The target is an ArnR1-like winged helix-turn-helix domain-containing protein from Pyrobaculum.

Target sequence (residues carry no prefix): MIDVKDLASRITVADVAVLAVLFAYGGELAEGDLLYHVSKLGYDAELRYLWELKLVEFDAGYWRLTRRGVELLEAVDDVMKLFDRAKIRERIKAKK

Starting antibody Fv (heavy chain H:, light chain L:, each numbered sequentially): VH: EVQLQQSGAELVKPGASVKLSCTASGFSISDSLIHWVKQRPEQGLEWIGRIDVFTGIARYDPKFQGKATITADTSSNSAYLQVSSLTSEDTAVYYCARHVDSLNALAYWGQGTSVTVSS VL: DIQMTQTTSSLSASLGDRVTISCRASQDIGRYLNWYQQKPDGTVKLLIYYASNLQSGVPSRFSGSGSGTDYSLTISNLEQEDVATYFCQQSQKYPLTFGGGTKLEIK

All structures and binding changes here are computational predictions, not observations.

## Design 1

What is the net effect on binding when the template (the best design so far, initially the starting Fv) takes valine in place of H:Ile57?

Result: A predicted net gain. In CDR-H2, isoleucine packs against Glu28, whereas the shorter valine only grazes Gly26 and Glu28. H:Ser102 also stops packing against Glu57, so the contacts do not explain the improvement. This design becomes the template.

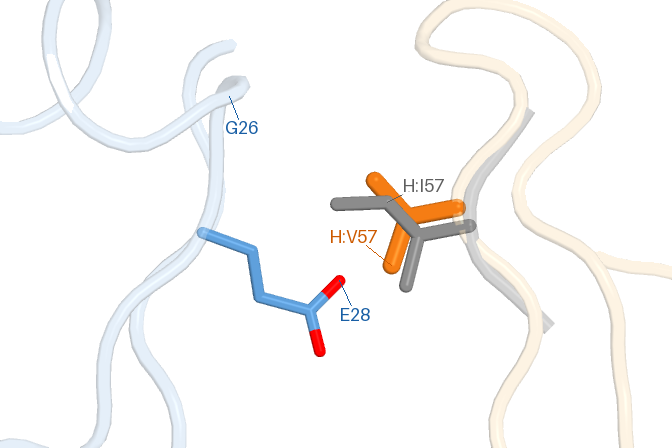
Valine in place of H:Ile57 near Gly26 and Glu28, with the old side chain gray, the new one orange and target residues blue. These views use one predicted model apiece and draw its polar contacts as dashes; the text counts only contacts that most of the models share.

## Design 2

Is glutamine in place of H:Asn104, in CDR-H3, worth pursuing?

Result: Not on this showing; predicted binding is about unchanged. Asparagine skims Phe58, Asp59 and Ala60. Glutamine, one carbon longer, hydrogen-bonds to the Phe58 backbone and packs against Asp59, yet brings no clear benefit. The template stays.

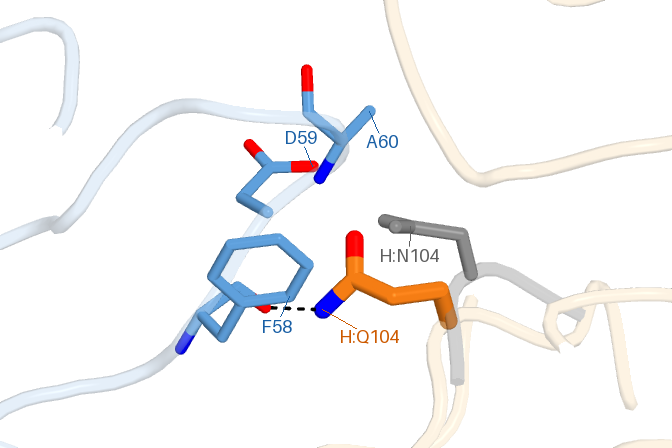
Glutamine in place of H:Asn104, with Phe58, Asp59 and Ala60.

## Design 3

What verdict would you give aspartate in place of H:Phe54 together with leucine in place of L:Gln92?

Result: Unfavourable; predicted binding drops sharply, and the complex cannot be modelled reliably. In the template, the CDR-H2 phenylalanine lies against Thr66 and the helix residues Arg67 and Val70, while the CDR-L3 glutamine brushes Ala60 and Gly61. Trading a broad nonpolar ring for a small charged group plausibly costs that packing, though neither mutation is tested alone. Both are dropped.

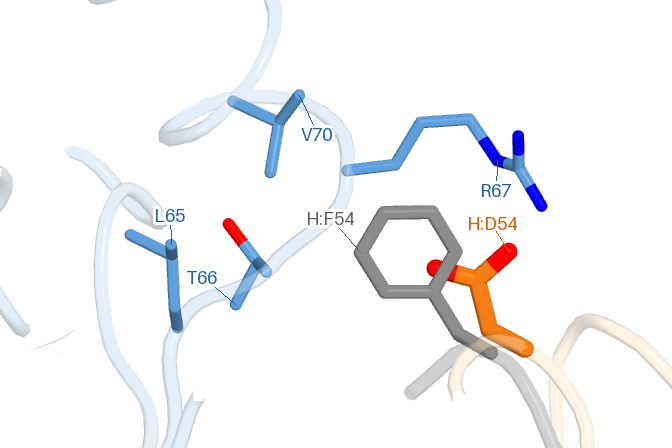
Aspartate in place of H:Phe54, laid onto the template's pose beside Thr66, Arg67 and Val70.

## Design 4

Does tyrosine in place of H:Asp31, in CDR-H1, weaken or strengthen association with the target?

Result: It is predicted to weaken it greatly. Aspartate packs against Arg67 and forms a salt bridge with it; with tyrosine, no dependable binding arrangement emerges. The likely inference is that a bulky neutral ring cannot replace the charge pairing. Aspartate stays.

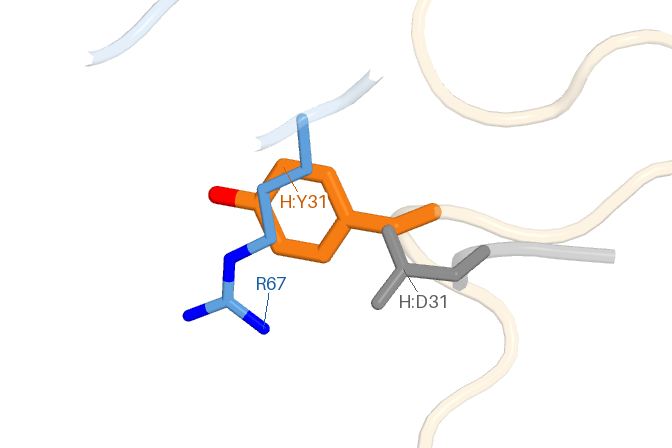
Tyrosine in place of H:Asp31, with Arg67.

## Design 5

Do histidine in place of H:Thr55 and aspartate in place of H:Ser102 leave binding better or worse than the template's?

Result: Better, by prediction. Threonine in CDR-H2 hardly reaches Gly26, Gly27 and Leu65, whereas histidine packs against Gly27 and Leu65 and hydrogen-bonds to both backbones. In CDR-H3, serine's packing against Trp51 gives way to a faint contact between aspartate and Lys54. Elsewhere, H:Arg50 is no longer close to the like-charged Arg64, and H:Asp52 stops packing against that residue. Histidine's polar ring seems suited to the exposed backbone, but the credit cannot be divided. Both mutations enter the template.

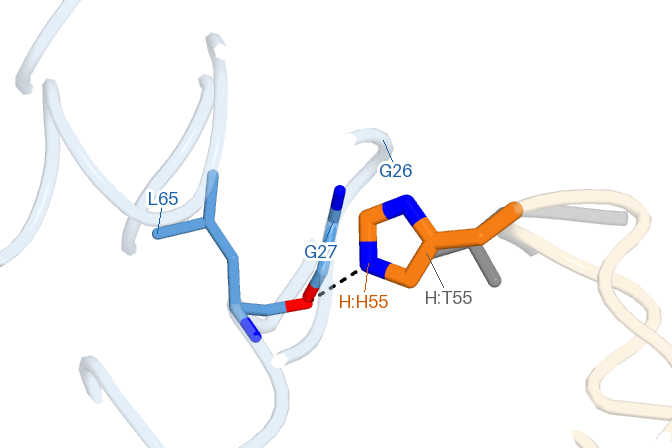
Histidine in place of H:Thr55, with Gly26, Gly27 and Leu65.

## Design 6

Assuming a variant with alanine in place of H:Ser30 were built, would it beat the template?

Result: Probably not; they are predicted to be about even. Either side chain at this CDR-H1 position makes only glancing contact with Arg67, suggesting that the hydroxyl contributes little. The template is unchanged.

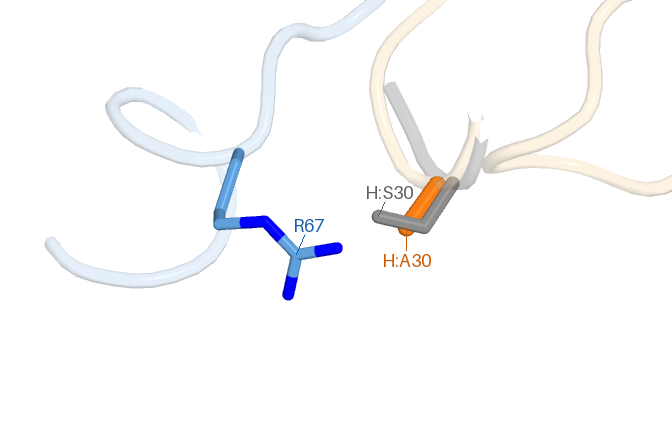
Alanine in place of H:Ser30, with Arg67.

## Design 7

What is the net effect of tyrosine in place of H:Asp52 plus glutamate in place of H:Asp101?

Result: A predicted net loss. The CDR-H2 aspartate forms a salt bridge with Arg64 despite lying near the like-charged Glu28; tyrosine merely packs against Arg64. In CDR-H3, glutamate keeps aspartate's packing against Glu57 and its salt bridge to Arg64, without the close charge opposition to Glu57. H:Ser30 gains a hydrogen bond to Arg67, but L:Tyr32 loses its packing against Phe58. The missing salt bridge or the added bulk may be responsible. Neither mutation is isolated, and neither is kept.

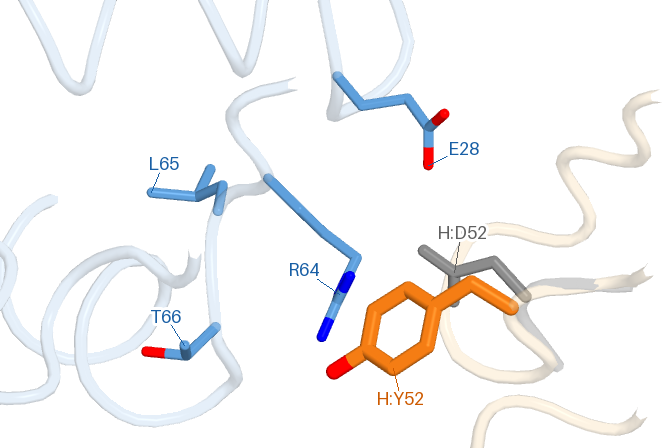
Tyrosine in place of H:Asp52, with Glu28, Arg64, Leu65 and Thr66.

## Design 8

Is tryptophan in place of H:Leu33, combined with leucine in place of L:Ser91, worth pursuing?

Result: No; it is predicted to bind far worse, and its placement on the target is uncertain. The CDR-H1 leucine rests against Arg64, and the CDR-L3 serine just reaches Ala60. Both replacements are larger, so crowding is a reasonable guess, though either could be the cause. The template stands.

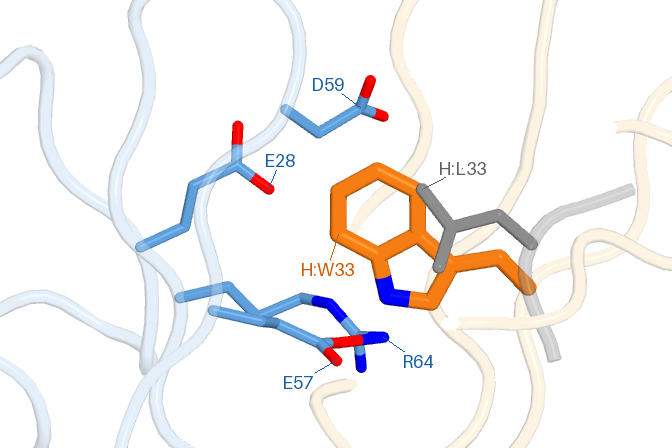
Tryptophan in place of H:Leu33, with Glu28, Glu57, Asp59 and Arg64.

## Design 9

What verdict would you give alanine in place of H:Ser30 together with glutamine in place of H:Asn104?

Result: Favourable; predicted binding goes up. Alanine, like serine, grazes Arg67. Where asparagine only skims Phe58, glutamine packs against it and hydrogen-bonds to its backbone. H:Leu33 gains packing against Asp59, H:Asp52 against Glu28, and H:Asp101 gains a hydrogen bond to Trp51.

Each mutation was neutral alone, although glutamine was tried on an earlier template. Its longer reach may pay off only in these new surroundings, but the gain belongs to the pair, and both are carried forward.

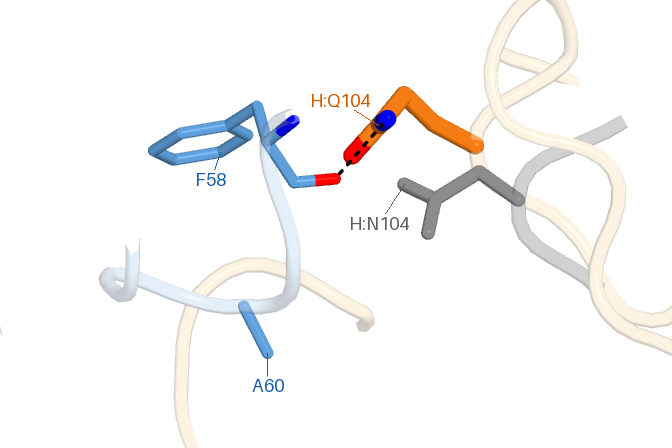
Glutamine in place of H:Asn104, with Phe58 and Ala60.

## Design 10

Does leucine in place of H:Arg59, in CDR-H2, weaken or strengthen the association?

Result: It weakens it in the prediction. Arginine forms a salt bridge with Glu28 and both hydrogen-bonds to and packs against Tyr62. Leucine keeps only the packing, and H:Asp52 also stops packing against Glu28. Nonpolar contact alone appears insufficient beside this acidic strand residue, so arginine stays.

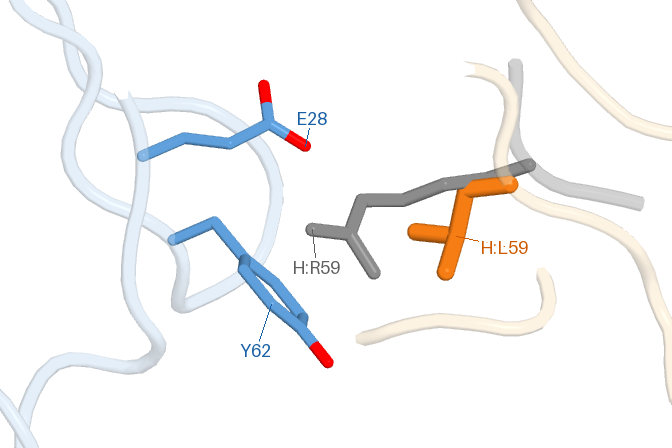
Leucine in place of H:Arg59, with Glu28 and Tyr62.

## Design 11

Does leucine in place of H:Arg59 with aspartate in place of L:Tyr94 leave binding better or worse?

Result: Much worse, by prediction, with no trustworthy model of the complex. Besides giving up arginine's links to Glu28 and Tyr62, this design removes a CDR-L3 tyrosine that hydrogen-bonds to Asp59 and packs against Asp59, Ala60 and Tyr62. Leucine alone costs less, so aspartate probably adds damage by removing the ring and bringing negative charge near Asp59. Neither mutation is kept.

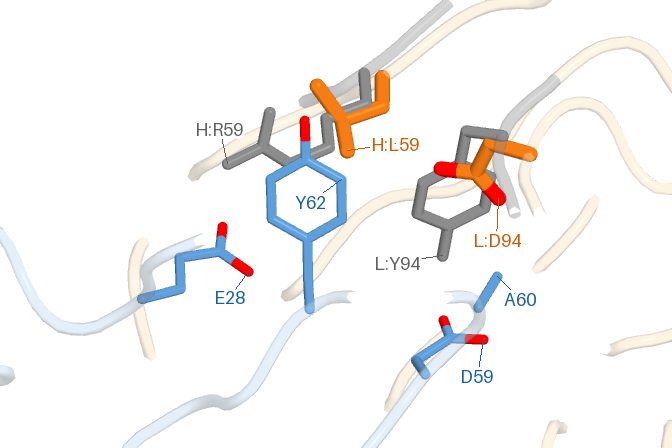
Aspartate in place of L:Tyr94 and leucine in place of H:Arg59, with Glu28, Asp59, Ala60 and Tyr62.

## Design 12

Would a variant with valine in place of H:Asp102 and aspartate in place of L:Tyr94 beat the template?

Result: Probably not; it is predicted to fall far short, and how it would sit on the target is unclear. In the current template H:Asp102 forms a salt bridge with Lys54, which valine cannot make. The tyrosine ring that meets Asp59, Ala60 and Tyr62 is removed again. Both designs with L:Asp94 fare badly, casting suspicion on it and leaving valine's own effect unresolved. The template is retained.

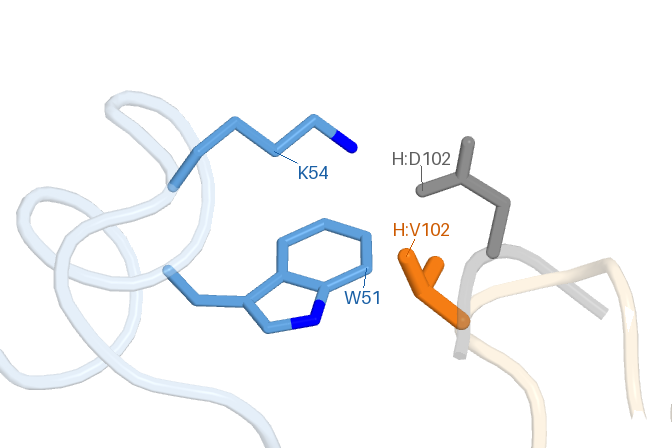
Valine in place of H:Asp102, laid onto the template's pose beside Trp51 and Lys54.

## Design 13

What is the net effect of asparagine in place of H:Asp101?

Result: A predicted net gain. Aspartate hydrogen-bonds to Trp51 and the Phe58 backbone and packs against Trp51 and Glu57, putting two negative charges close together. Asparagine, similar in shape but neutral, keeps both hydrogen bonds and the Glu57 packing. H:Gln104 now packs against Trp51, and L:Tyr94 gains a backbone-to-backbone hydrogen bond with Ala60. Relief of charge repulsion is the likely explanation. This design becomes the template.

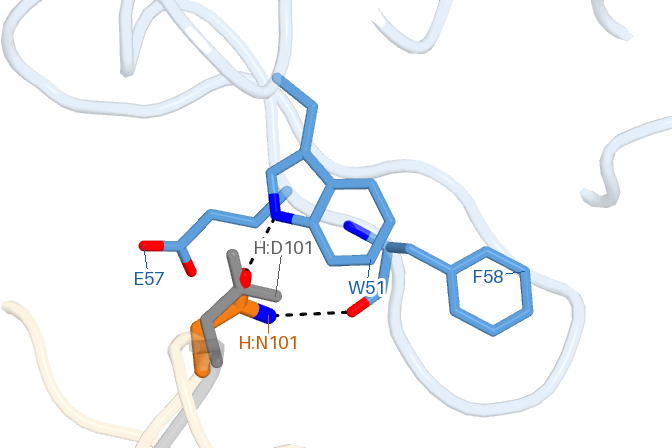
Asparagine in place of H:Asp101, with Trp51, Glu57 and Phe58.

## Design 14

Is lysine in place of H:Arg59 worth pursuing?

Result: Not for binding, which is predicted to stay about the same. Lysine preserves arginine's salt bridge to Glu28 and packing against Tyr62, losing only the hydrogen bond to Tyr62. Set beside the leucine result, this suggests that positive charge matters more than that bond. The template keeps arginine.

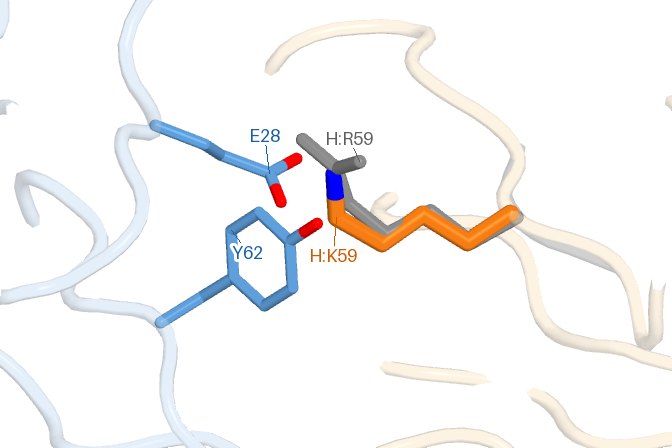
Lysine in place of H:Arg59, with Glu28 and Tyr62.

## Design 15

What verdict would you give glutamate in place of H:Asp52?

Result: Unfavourable; predicted binding goes down steeply. Glutamate keeps the Arg64 salt bridge but packs against Arg64 instead of Glu28, and H:His55 also comes to lie against Arg64. Meanwhile H:Leu33 loses its packing against Asp59, H:Phe54 against Thr66, and H:Asn101 loses its hydrogen bond to Trp51. The extra carbon apparently unsettles the wider interface, consistent with the loss in the design carrying the larger tyrosine here. Aspartate stays.

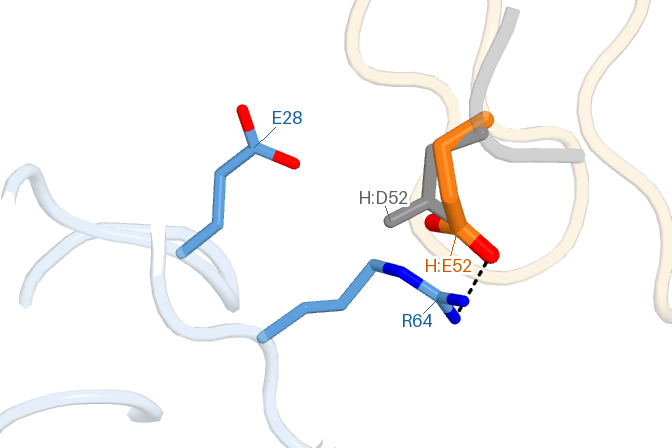
Glutamate in place of H:Asp52, with Glu28 and Arg64.

## What the predictions favour

The best overall is design 13, predicted to bind far better than the starting Fv and with a confidently modelled interface. It carries H:Ala30, H:His55, H:Val57, H:Asn101, H:Asp102 and H:Gln104, with the light chain unchanged.

Final sequence: VH: EVQLQQSGAELVKPGASVKLSCTASGFSIADSLIHWVKQRPEQGLEWIGRIDVFHGVARYDPKFQGKATITADTSSNSAYLQVSSLTSEDTAVYYCARHVNDLQALAYWGQGTSVTVSS VL: DIQMTQTTSSLSASLGDRVTISCRASQDIGRYLNWYQQKPDGTVKLLIYYASNLQSGVPSRFSGSGSGTDYSLTISNLEQEDVATYFCQQSQKYPLTFGGGTKLEIK

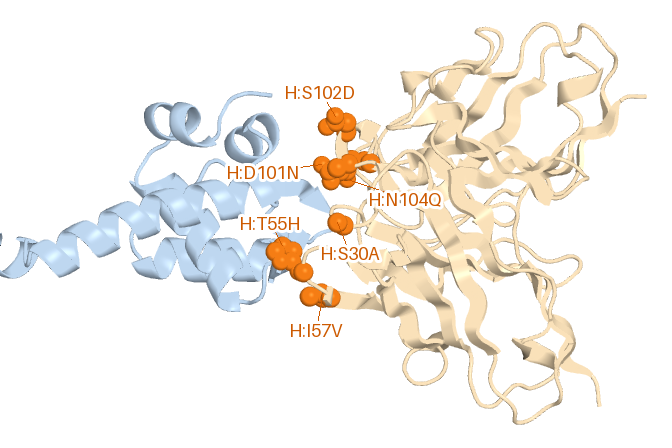
The whole final complex, with the target pale blue, the binder pale orange and side chains that differ from the start as orange spheres.

The predictions favour matched charges: H:Asp31 against Arg67, a short acidic H:Asp52 against Arg64, and arginine or lysine at H:59 against Glu28. H:Arg50 pairs with Glu28 and Asp59, and H:Asp102 with Lys54, though neither is tested alone. Beside Glu57, neutral asparagine is preferred at H:101.

The favoured design also offers polar groups to the target's backbone, with H:His55 reaching Leu65 and both H:Asn101 and H:Gln104 reaching Phe58. Aromatic rings supply packing: H:Phe54 against Thr66, Arg67 and Val70, L:Tyr94 against Asp59, Ala60 and Tyr62, and L:Tyr32 against Phe58. Valine is preferred to isoleucine at H:57.

The predictions argue against removing the charge at H:31 or H:59 and against lengthening H:52, even with its charge preserved. On the weaker evidence of paired mutations, they also discourage aspartate at H:54 or L:94 and added bulk at H:33 or L:91.